Substitutions in a minibinder against a DUF192 domain-containing protein

The binder covers a patch of the target, a DUF192 domain-containing protein, where a short helix meets several loops. The helix displays aromatic, leucine and arginine side chains, while the loops offer a mixture of hydrophobic and polar groups. The structures here are computed, and every outcome comes from comparing how well modelled interfaces are rated, with nothing measured in the laboratory.

Target sequence: MTTVSLENFRTGETIASSVMYADSFWPRLRGLLGRSPLKPYEGLWLIPCQQVHMFGMKYSLSIWFINSRGEVCYILDQLKPGKISPHIKEASSILELPVGWAQKTGTRVGDVLIQSVNH

Starting binder, 73 residues: QSILELLIEQVNEAKSNREVEILFRFIRALFKQASYEDKLEFIGIFEELIERLPERRKGVVERALEELLEDVQ

Computed backbone of the complex, before any changes:
């Protein structure tokens, strides 16, 4: 299973050390139907994606919307169980992270994320 | 845990048929982009899901199946 690391370009902060892509049917479907809680510095990157829901989830998440230029274009730093996000037209993908992660890492709308493949 | 088991859990834990409809709207978006082989495999799973659900959920899930079948091509 391939994972990537993420860093905030502006701040140099490590966002995540183990982000799994969900960019094909079966991984996306498993992510949609529920997973184990994310540990600190874990993430799930849903590609393509413009909206998420939290039905059946037992915990909150930080939800970051990423546009086609790799910029963070919208953030919900705490999306609670049973809620649905807005549909963000500009987004091409969504990054799911532990709750409060935007505040923890100092990430804001407009920030660019740098990724590298883990080996 | 199998995809079928996860689906059964999600549909049973849903508070209403409306939540089930929203779930399947998200699933349909994924399904449209799936390979033909994955579509056929998922349809088989979905048909078994319908047989395992309480009567109150069968109507909404059957309508969802009809929509998926439209998207197989």
């Amino acid at each position: 299973m391939t994972t990537v690391s993420l860093e905030n370009f502006r701040t140099g902060e490590t966002i995540a050390s183990s982000v799994m892509y969900a960019d094909s049917f079966w991984p996306r479907l498993r992510g949609l139907l529920g997973r184990s809680p994310l540990k600190p510095y874990e993430g799930l990157w849903l590609i393509p994606c413009q909206q998420v829901h939290m039905f059946g989830m037992k915990y909150s998440l930080s939800i970051w919307f990423i546009n086609s230029r790799g910029e963070v274009c919208y953030i919900l730093d705490q999306l609670k169980p049973g809620k649905i996000s807005p549909h963000i037209k500009e987004a091409s993908s969504i990054l799911e992270l532990p709750v409060g992660w935007a505040q923890k890492t100092g990430t804001r709308v407009g920030d660019v994320l740098i990724q590298s493949v883990n080996h | 845990q199998s995809i079928l088991e996860l689906l059964i859990e999600q549909v049973n834990e849903a508070k209403s048929n409306r939540e089930v409809e929203i779930l399947f709207r998200f699933i349909r978006a994924l399904f449209k982009q799936a390979s033909y082989e994955d579509k056929l495999e998922f349809i088989g799973i979905f048909e078994e899901l319908i047989e395992r659900l309480p009567e109150r959920r069968k109507g909404v899930v059957e309508r969802a199946l009809e929509e998926l079948l439209e998207d197989v091509q």

In the starting model, the binder's first helix lies against target W26, L29, R30 and L33. Its second helix runs from target F55, past H53, to F25, and its third covers target W26 and its neighbors. Each candidate is built on and compared with the template, meaning the best design so far.

1. E19K, F31R and E41R place positive charges at binder positions that touch target F55, F25 and W26, respectively. The candidate is predicted to bind far worse, and the starting design remains the template. The binder cannot be placed reliably, so there are no new contacts to read. Lost aromatic packing or added positive charge near the target's arginines could be responsible.

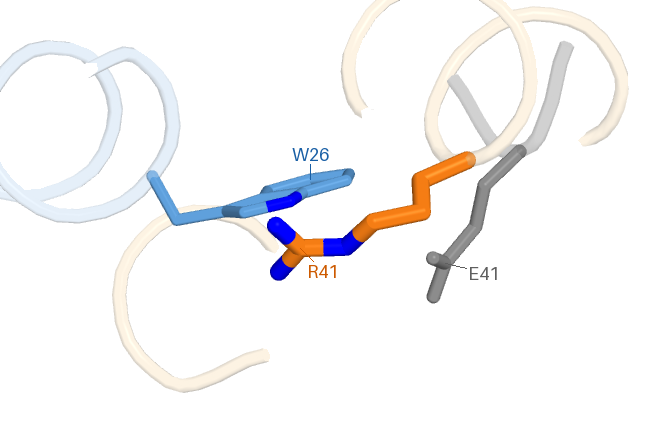
E41R beside target W26, with the candidate laid onto the earlier design's pose; close-ups show the old side chain in gray, the new one in orange and target residues in blue. Throughout, dashed lines are the polar contacts of just the one model drawn; the text follows the consensus of the predictions, so the two can differ.

2. I27V shortens a second-helix side chain that rests on target L29. The substitution is predicted to be neutral and is not kept. Valine still reaches L29, which probably explains the tolerance, although binder I3 loses contact with target L33.

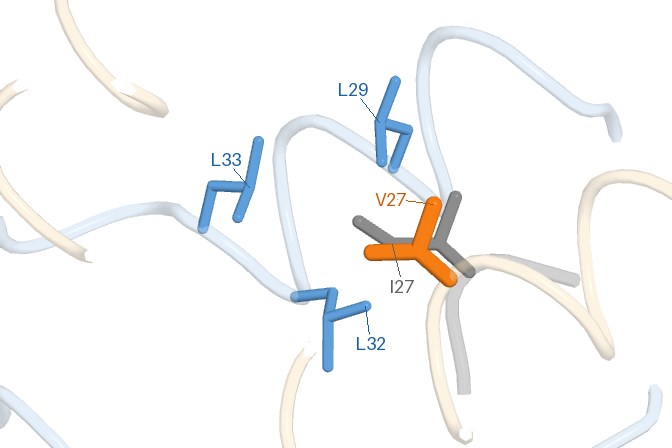
I27V with target L29, L32 and L33.

3. L6Q puts an amide in place of a first-helix leucine lying against target L33. The calculation shows no clear preference, so the template stays. Glutamine keeps that contact and adds hydrogen bonds to target R30 and the backbone of G34. These may merely replace bonds that the same groups would otherwise make with water.

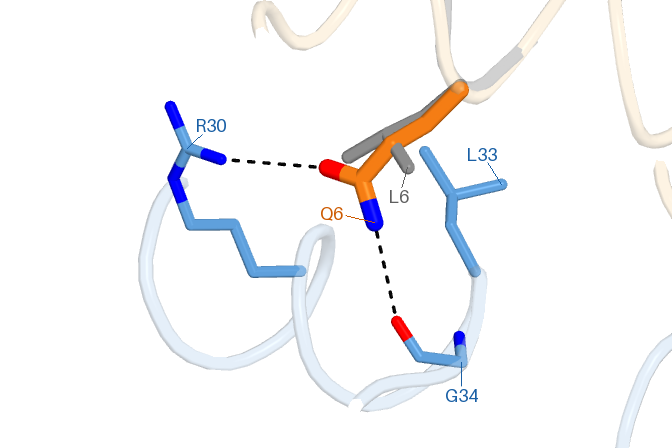
L6Q with target R30, L33 and G34.

4. E13W introduces a large ring where the first-helix glutamate only grazes target G56 and K58. It is predicted to be tolerated, without a gain, and is set aside. Tryptophan lies against target F55, G56 and G82, and the contacts do not explain why this extra coverage earns nothing.

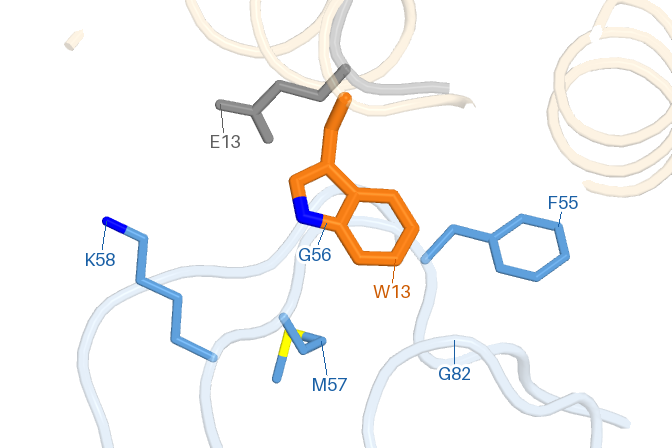
E13W with target F55, G56, K58 and G82.

5. L30F enlarges a second-helix leucine touching target F25, R28 and L29, while E41I replaces the glutamate against target W26. Together they are predicted to be neutral, and neither is retained. Phenylalanine trades target L29 for L32 and C49, and isoleucine stays on W26. Binder I22 also reaches target I84, and binder Q33 hydrogen-bonds to target R28. The new arrangement may simply be worth about as much as the old.

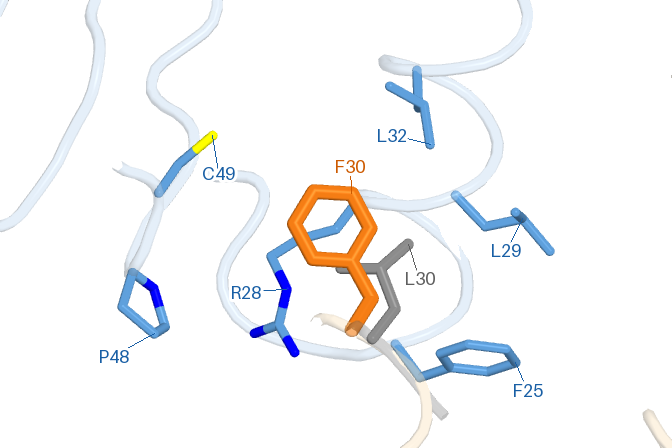
L30F with target F25, R28, L29, L32 and C49.

6. L30Q makes the same leucine, against target F25, R28 and L29, into a polar residue. The result is a predicted gain, and this candidate becomes the template. Glutamine contacts target F25, R28 and L32 and forms a hydrogen bond with R28. Nearby, binder I22 gains target I84 while binder F26 loses target L32. Glutamine probably suits this spot because its methylene groups preserve packing while its amide gives the arginine a partner.

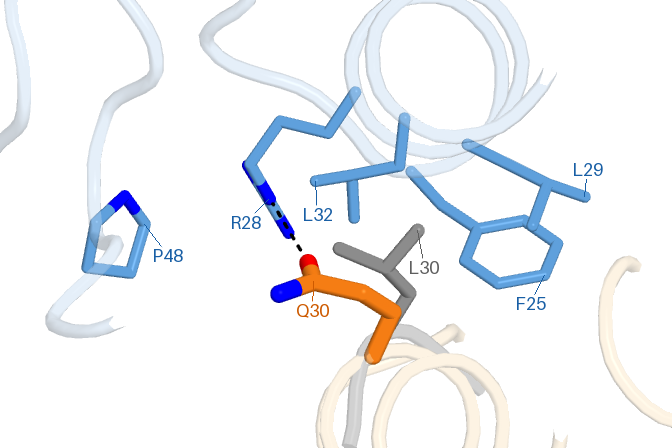
L30Q with target F25, R28, L29, L32 and P48.

7. E19D shortens the binder residue on target F55. In the third helix, D38E lengthens an aspartate that touches target F25 and hydrogen-bonds to W26, and F42V removes a ring contacting target F25, W26 and L29. The combination is strongly disfavored by the calculation and is dropped. Binder D19 keeps its contact, but E38 lacks the hydrogen bond, although binder E41 now makes one to target W26. Valine falls short of target L29, and the first helix loses contacts with L29 and L33. Looser packing around the target helix is a plausible cause, though no single substitution can be blamed.

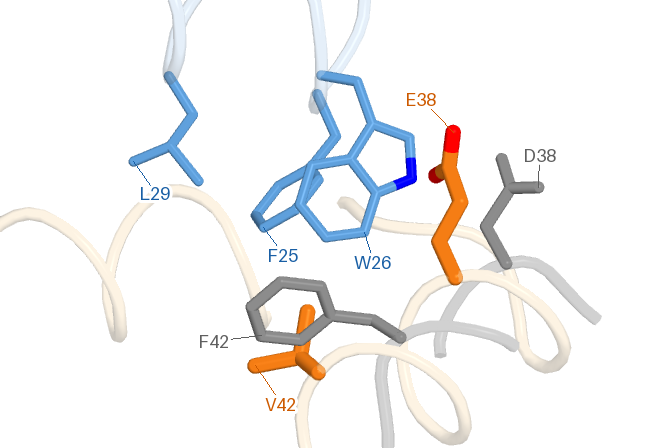
F42V and D38E with target F25, W26 and L29.

8. Q30Y and D38W put aromatic rings in place of the binder residues that hydrogen-bond to target R28 and W26, respectively. A large predicted loss follows, leaving the template unchanged. Both rings keep the earlier packing partners, and tryptophan adds target S24, but neither hydrogen bond survives. This suggests that bulk is a poor replacement for polar pairing at one or both sites.

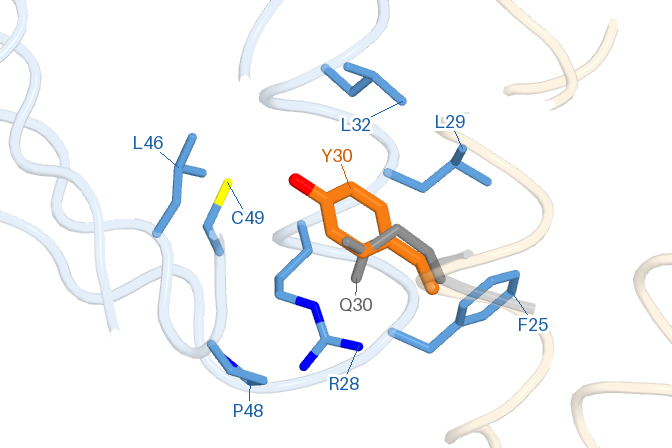
Q30Y with target F25, R28, L32 and neighboring residues.

9. I3L alters a binder residue touching target W26, L29 and R30. It comes with F26E, which replaces the ring against target Q51, V52, H53 and I84, and Q33S, at a position that skims target R28 and P48. This candidate is predicted to bind worse and is discarded. Leucine loses target R30, serine remains marginal, and glutamate keeps only target V52. Exchanging a broad nonpolar contact for a charge likely contributes, although that change is not tested alone.

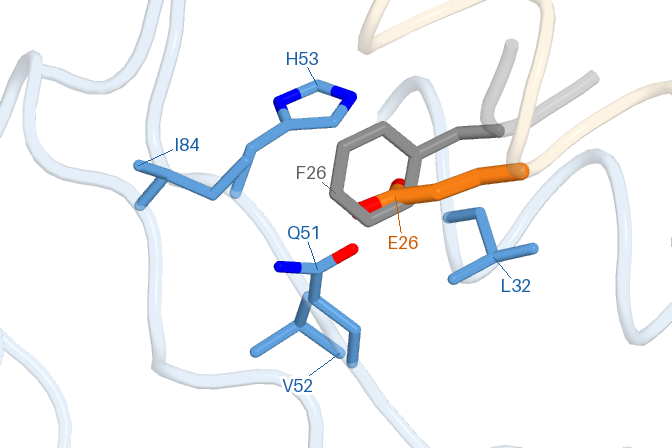
F26E with target Q51, V52, H53 and I84.

10. I22M changes a second-helix residue lying on target F55 and I84, and F31L changes one that only brushes target F25 in this template. The pair is predicted to be deleterious and is not carried forward. Methionine keeps I84 but leaves F55, which binder L23 picks up, and the new leucine settles against target F25. Binder L7 and Q10 lose interactions with target L33, and binder Q30 loses target L32. These scattered changes may reflect a less favorable seating of the helices.

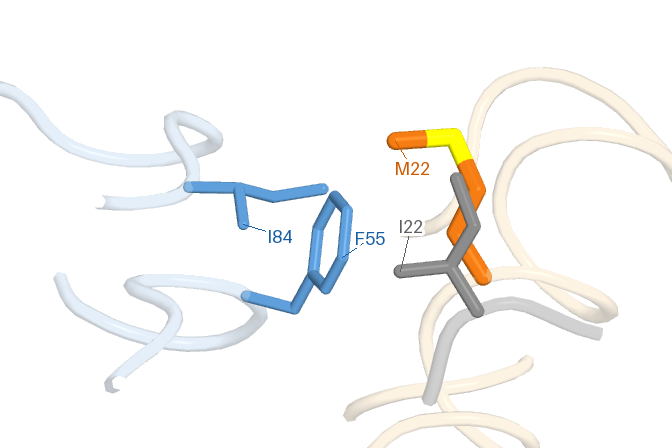
I22M with target F55 and I84.

11. L6F enlarges the binder leucine on target L33, F26A removes the ring covering target Q51, V52, H53 and I84, and D38N neutralizes the hydrogen-bond partner of target W26. The set is predicted to be damaging, so the template stands. Phenylalanine touches target L33 and G34, and asparagine preserves the aspartate's contacts, hydrogen bond included. Alanine scarcely reaches even target H53, making the uncovered loop surface the likeliest cause.

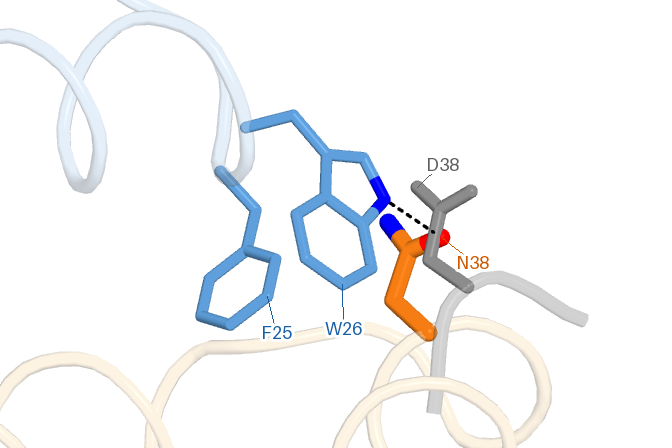
D38N with target F25 and W26.

12. Q10L replaces a first-helix glutamine that hydrogen-bonds to the target backbone at L33 and F55, and F26I replaces the ring on target Q51, V52, H53 and I84. The candidate is predicted to bind better, and both substitutions enter the template. Leucine touches target L33 without those hydrogen bonds, and isoleucine retains Q51 and H53. Elsewhere, binder L23 meets target F55, while binder Q30 leaves target F25 and gains a hydrogen bond to the backbone of P48. Since both substituted positions lose interactions, the benefit may come from how their neighbors settle. It cannot be assigned to either substitution.

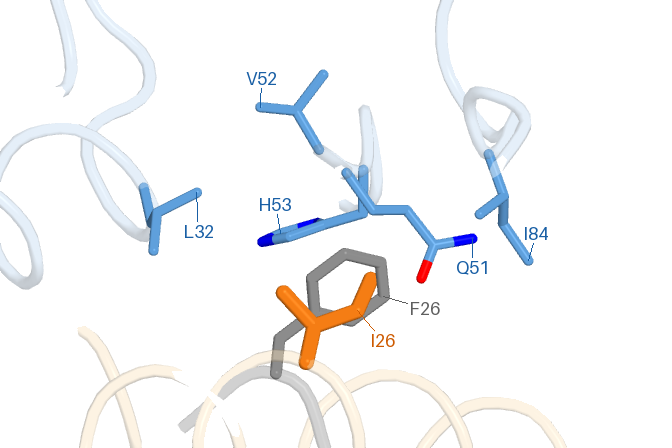
F26I with target Q51, V52, H53 and I84.

13. E13N removes a glutamate that now forms a salt bridge with target R35, I27V trims a side chain on target L29 and L33, and L68F changes a fourth-helix residue with no lasting target contact. The combination is predicted to be advantageous and becomes the template. Valine keeps only target L29, and neither binder N13 nor F68 steadily engages the target. Binder L6, I26 and Q30 gain target R30, I84 and F25, respectively, while binder I3, L7 and L10 leave target L33. The contacts offer no clear explanation, and I27V alone is predicted to be neutral in the starting design.

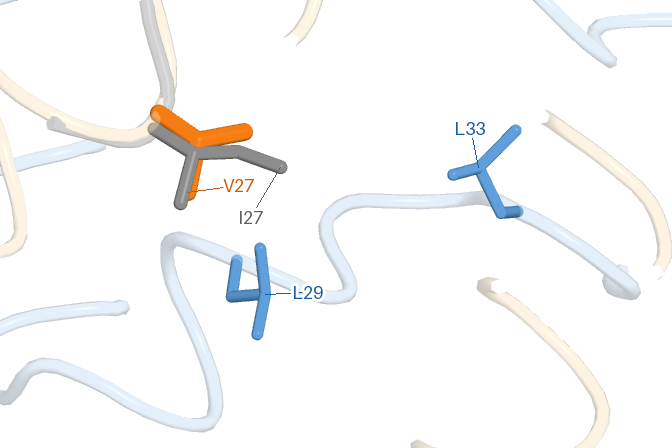
I27V with target L29 and L33.

14. Q30E puts a charge on the binder residue that touches target F25 and hydrogen-bonds to R28 and the backbone of P48. It is predicted to be severely deleterious, and glutamine stays. Glutamate forms a salt bridge with target R28 but loses the P48 bond. The first helix regains contacts with target L33, while binder L6 and I26 lose target R30 and I84. A carboxylate cannot donate a hydrogen bond to a backbone carbonyl and is costly to remove from water, which probably outweighs the salt bridge.

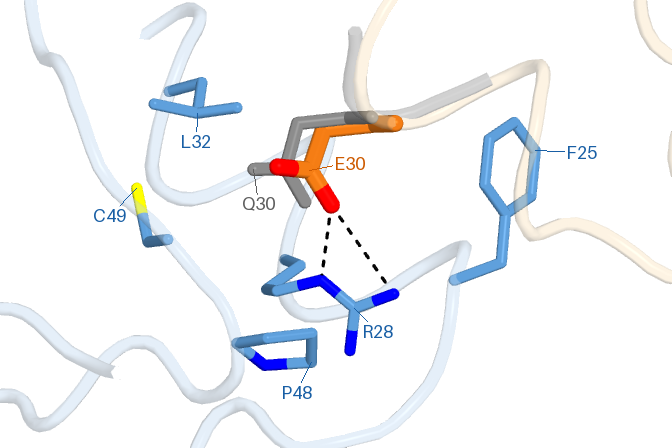
Q30E with target F25, R28, L32 and P48.

15. V27W and A34Y enlarge small binder residues on target L29 and F25, respectively, while D38T replaces the aspartate bonded to target W26. The predicted loss is large, and none is kept. The calculation finds no dependable arrangement of the complex. Crowding against the target helix is a reasonable guess, but a lost hydrogen bond could also matter.

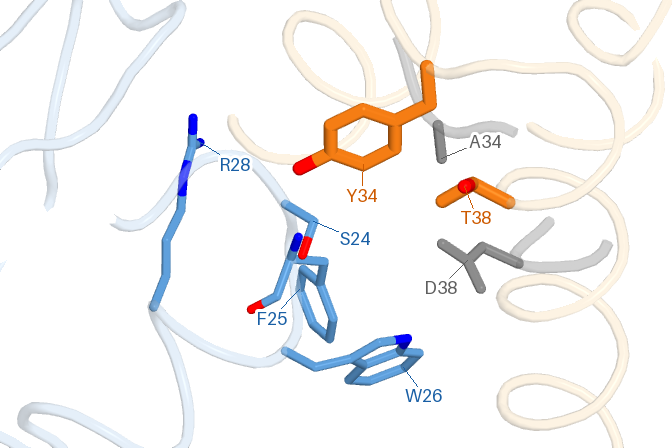
A34Y and D38T with target S24, F25, W26 and R28.

16. Q33A truncates a binder glutamine in glancing contact with target R28 and P48. The substitution is predicted to be tolerated but brings no gain, so it is not adopted. Alanine still skims R28, suggesting that this side chain contributes little.

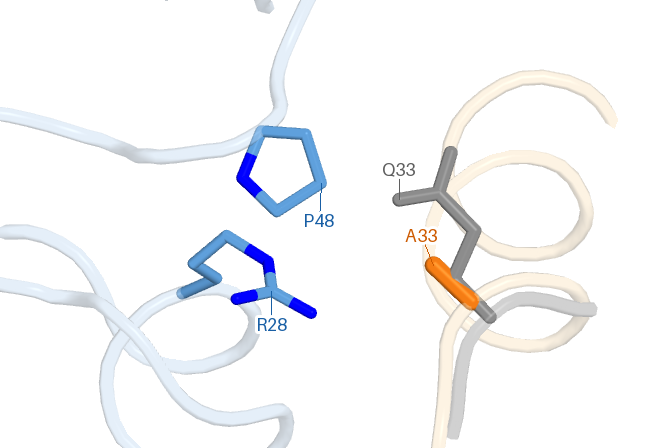
Q33A with target R28 and P48.

17. E62R reverses the charge of a fourth-helix residue that has no persistent contact with the target. Predicted binding is about the same, and the template is retained. Arginine also finds no steady partner, presumably because it lies too far from the interface.

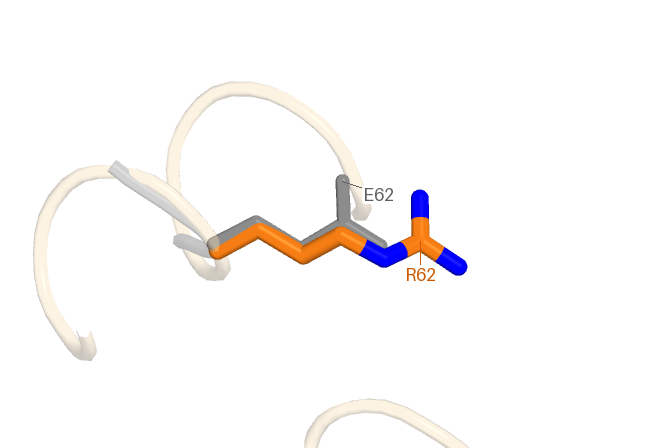
E62R, with no target residue close enough to be drawn.

The best design is candidate 13, which carries Q10L, E13N, F26I, I27V, L30Q and L68F. It is predicted to bind far better than the starting design, and its interface is modelled with confidence.

Final sequence: QSILELLIELVNNAKSNREVEILFRIVRAQFKQASYEDKLEFIGIFEELIERLPERRKGVVERALEEFLEDVQ

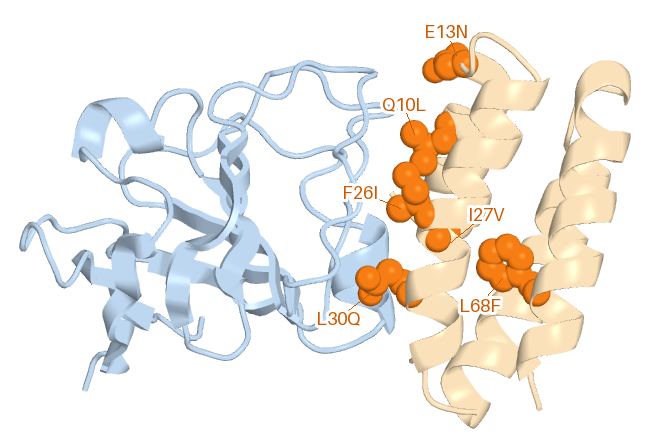
The final complex, with the target in pale blue, the binder in pale orange and the side chains that differ from the start as orange spheres.

The predictions most clearly favor a neutral amide at binder position 30, where glutamine can pair with both target R28 and the backbone of P48. Single substitutions place it above leucine and far above glutamate. Around it, the favored design is largely hydrophobic. Binder L10, I22 and L23 cover target F55, and binder I26 covers target Q51, H53 and I84. Binder I3, L6, V27, F31, A34, F42 and I45 surround the target helix, while binder D38 supplies a short hydrogen-bond acceptor for target W26.

Evidence from combined substitutions is less certain, but it favors a substantial nonpolar side chain at binder position 26 over alanine or glutamate, and it favors keeping the ring at 42. It also argues against bulky rings at 27, 34 and 38, and against positive charges placed together at 19, 31 and 41. Binder positions 6, 13, 33 and 62 each tolerate a change in chemistry, and extra contacts at 6 or 13 alone bring no predicted gain.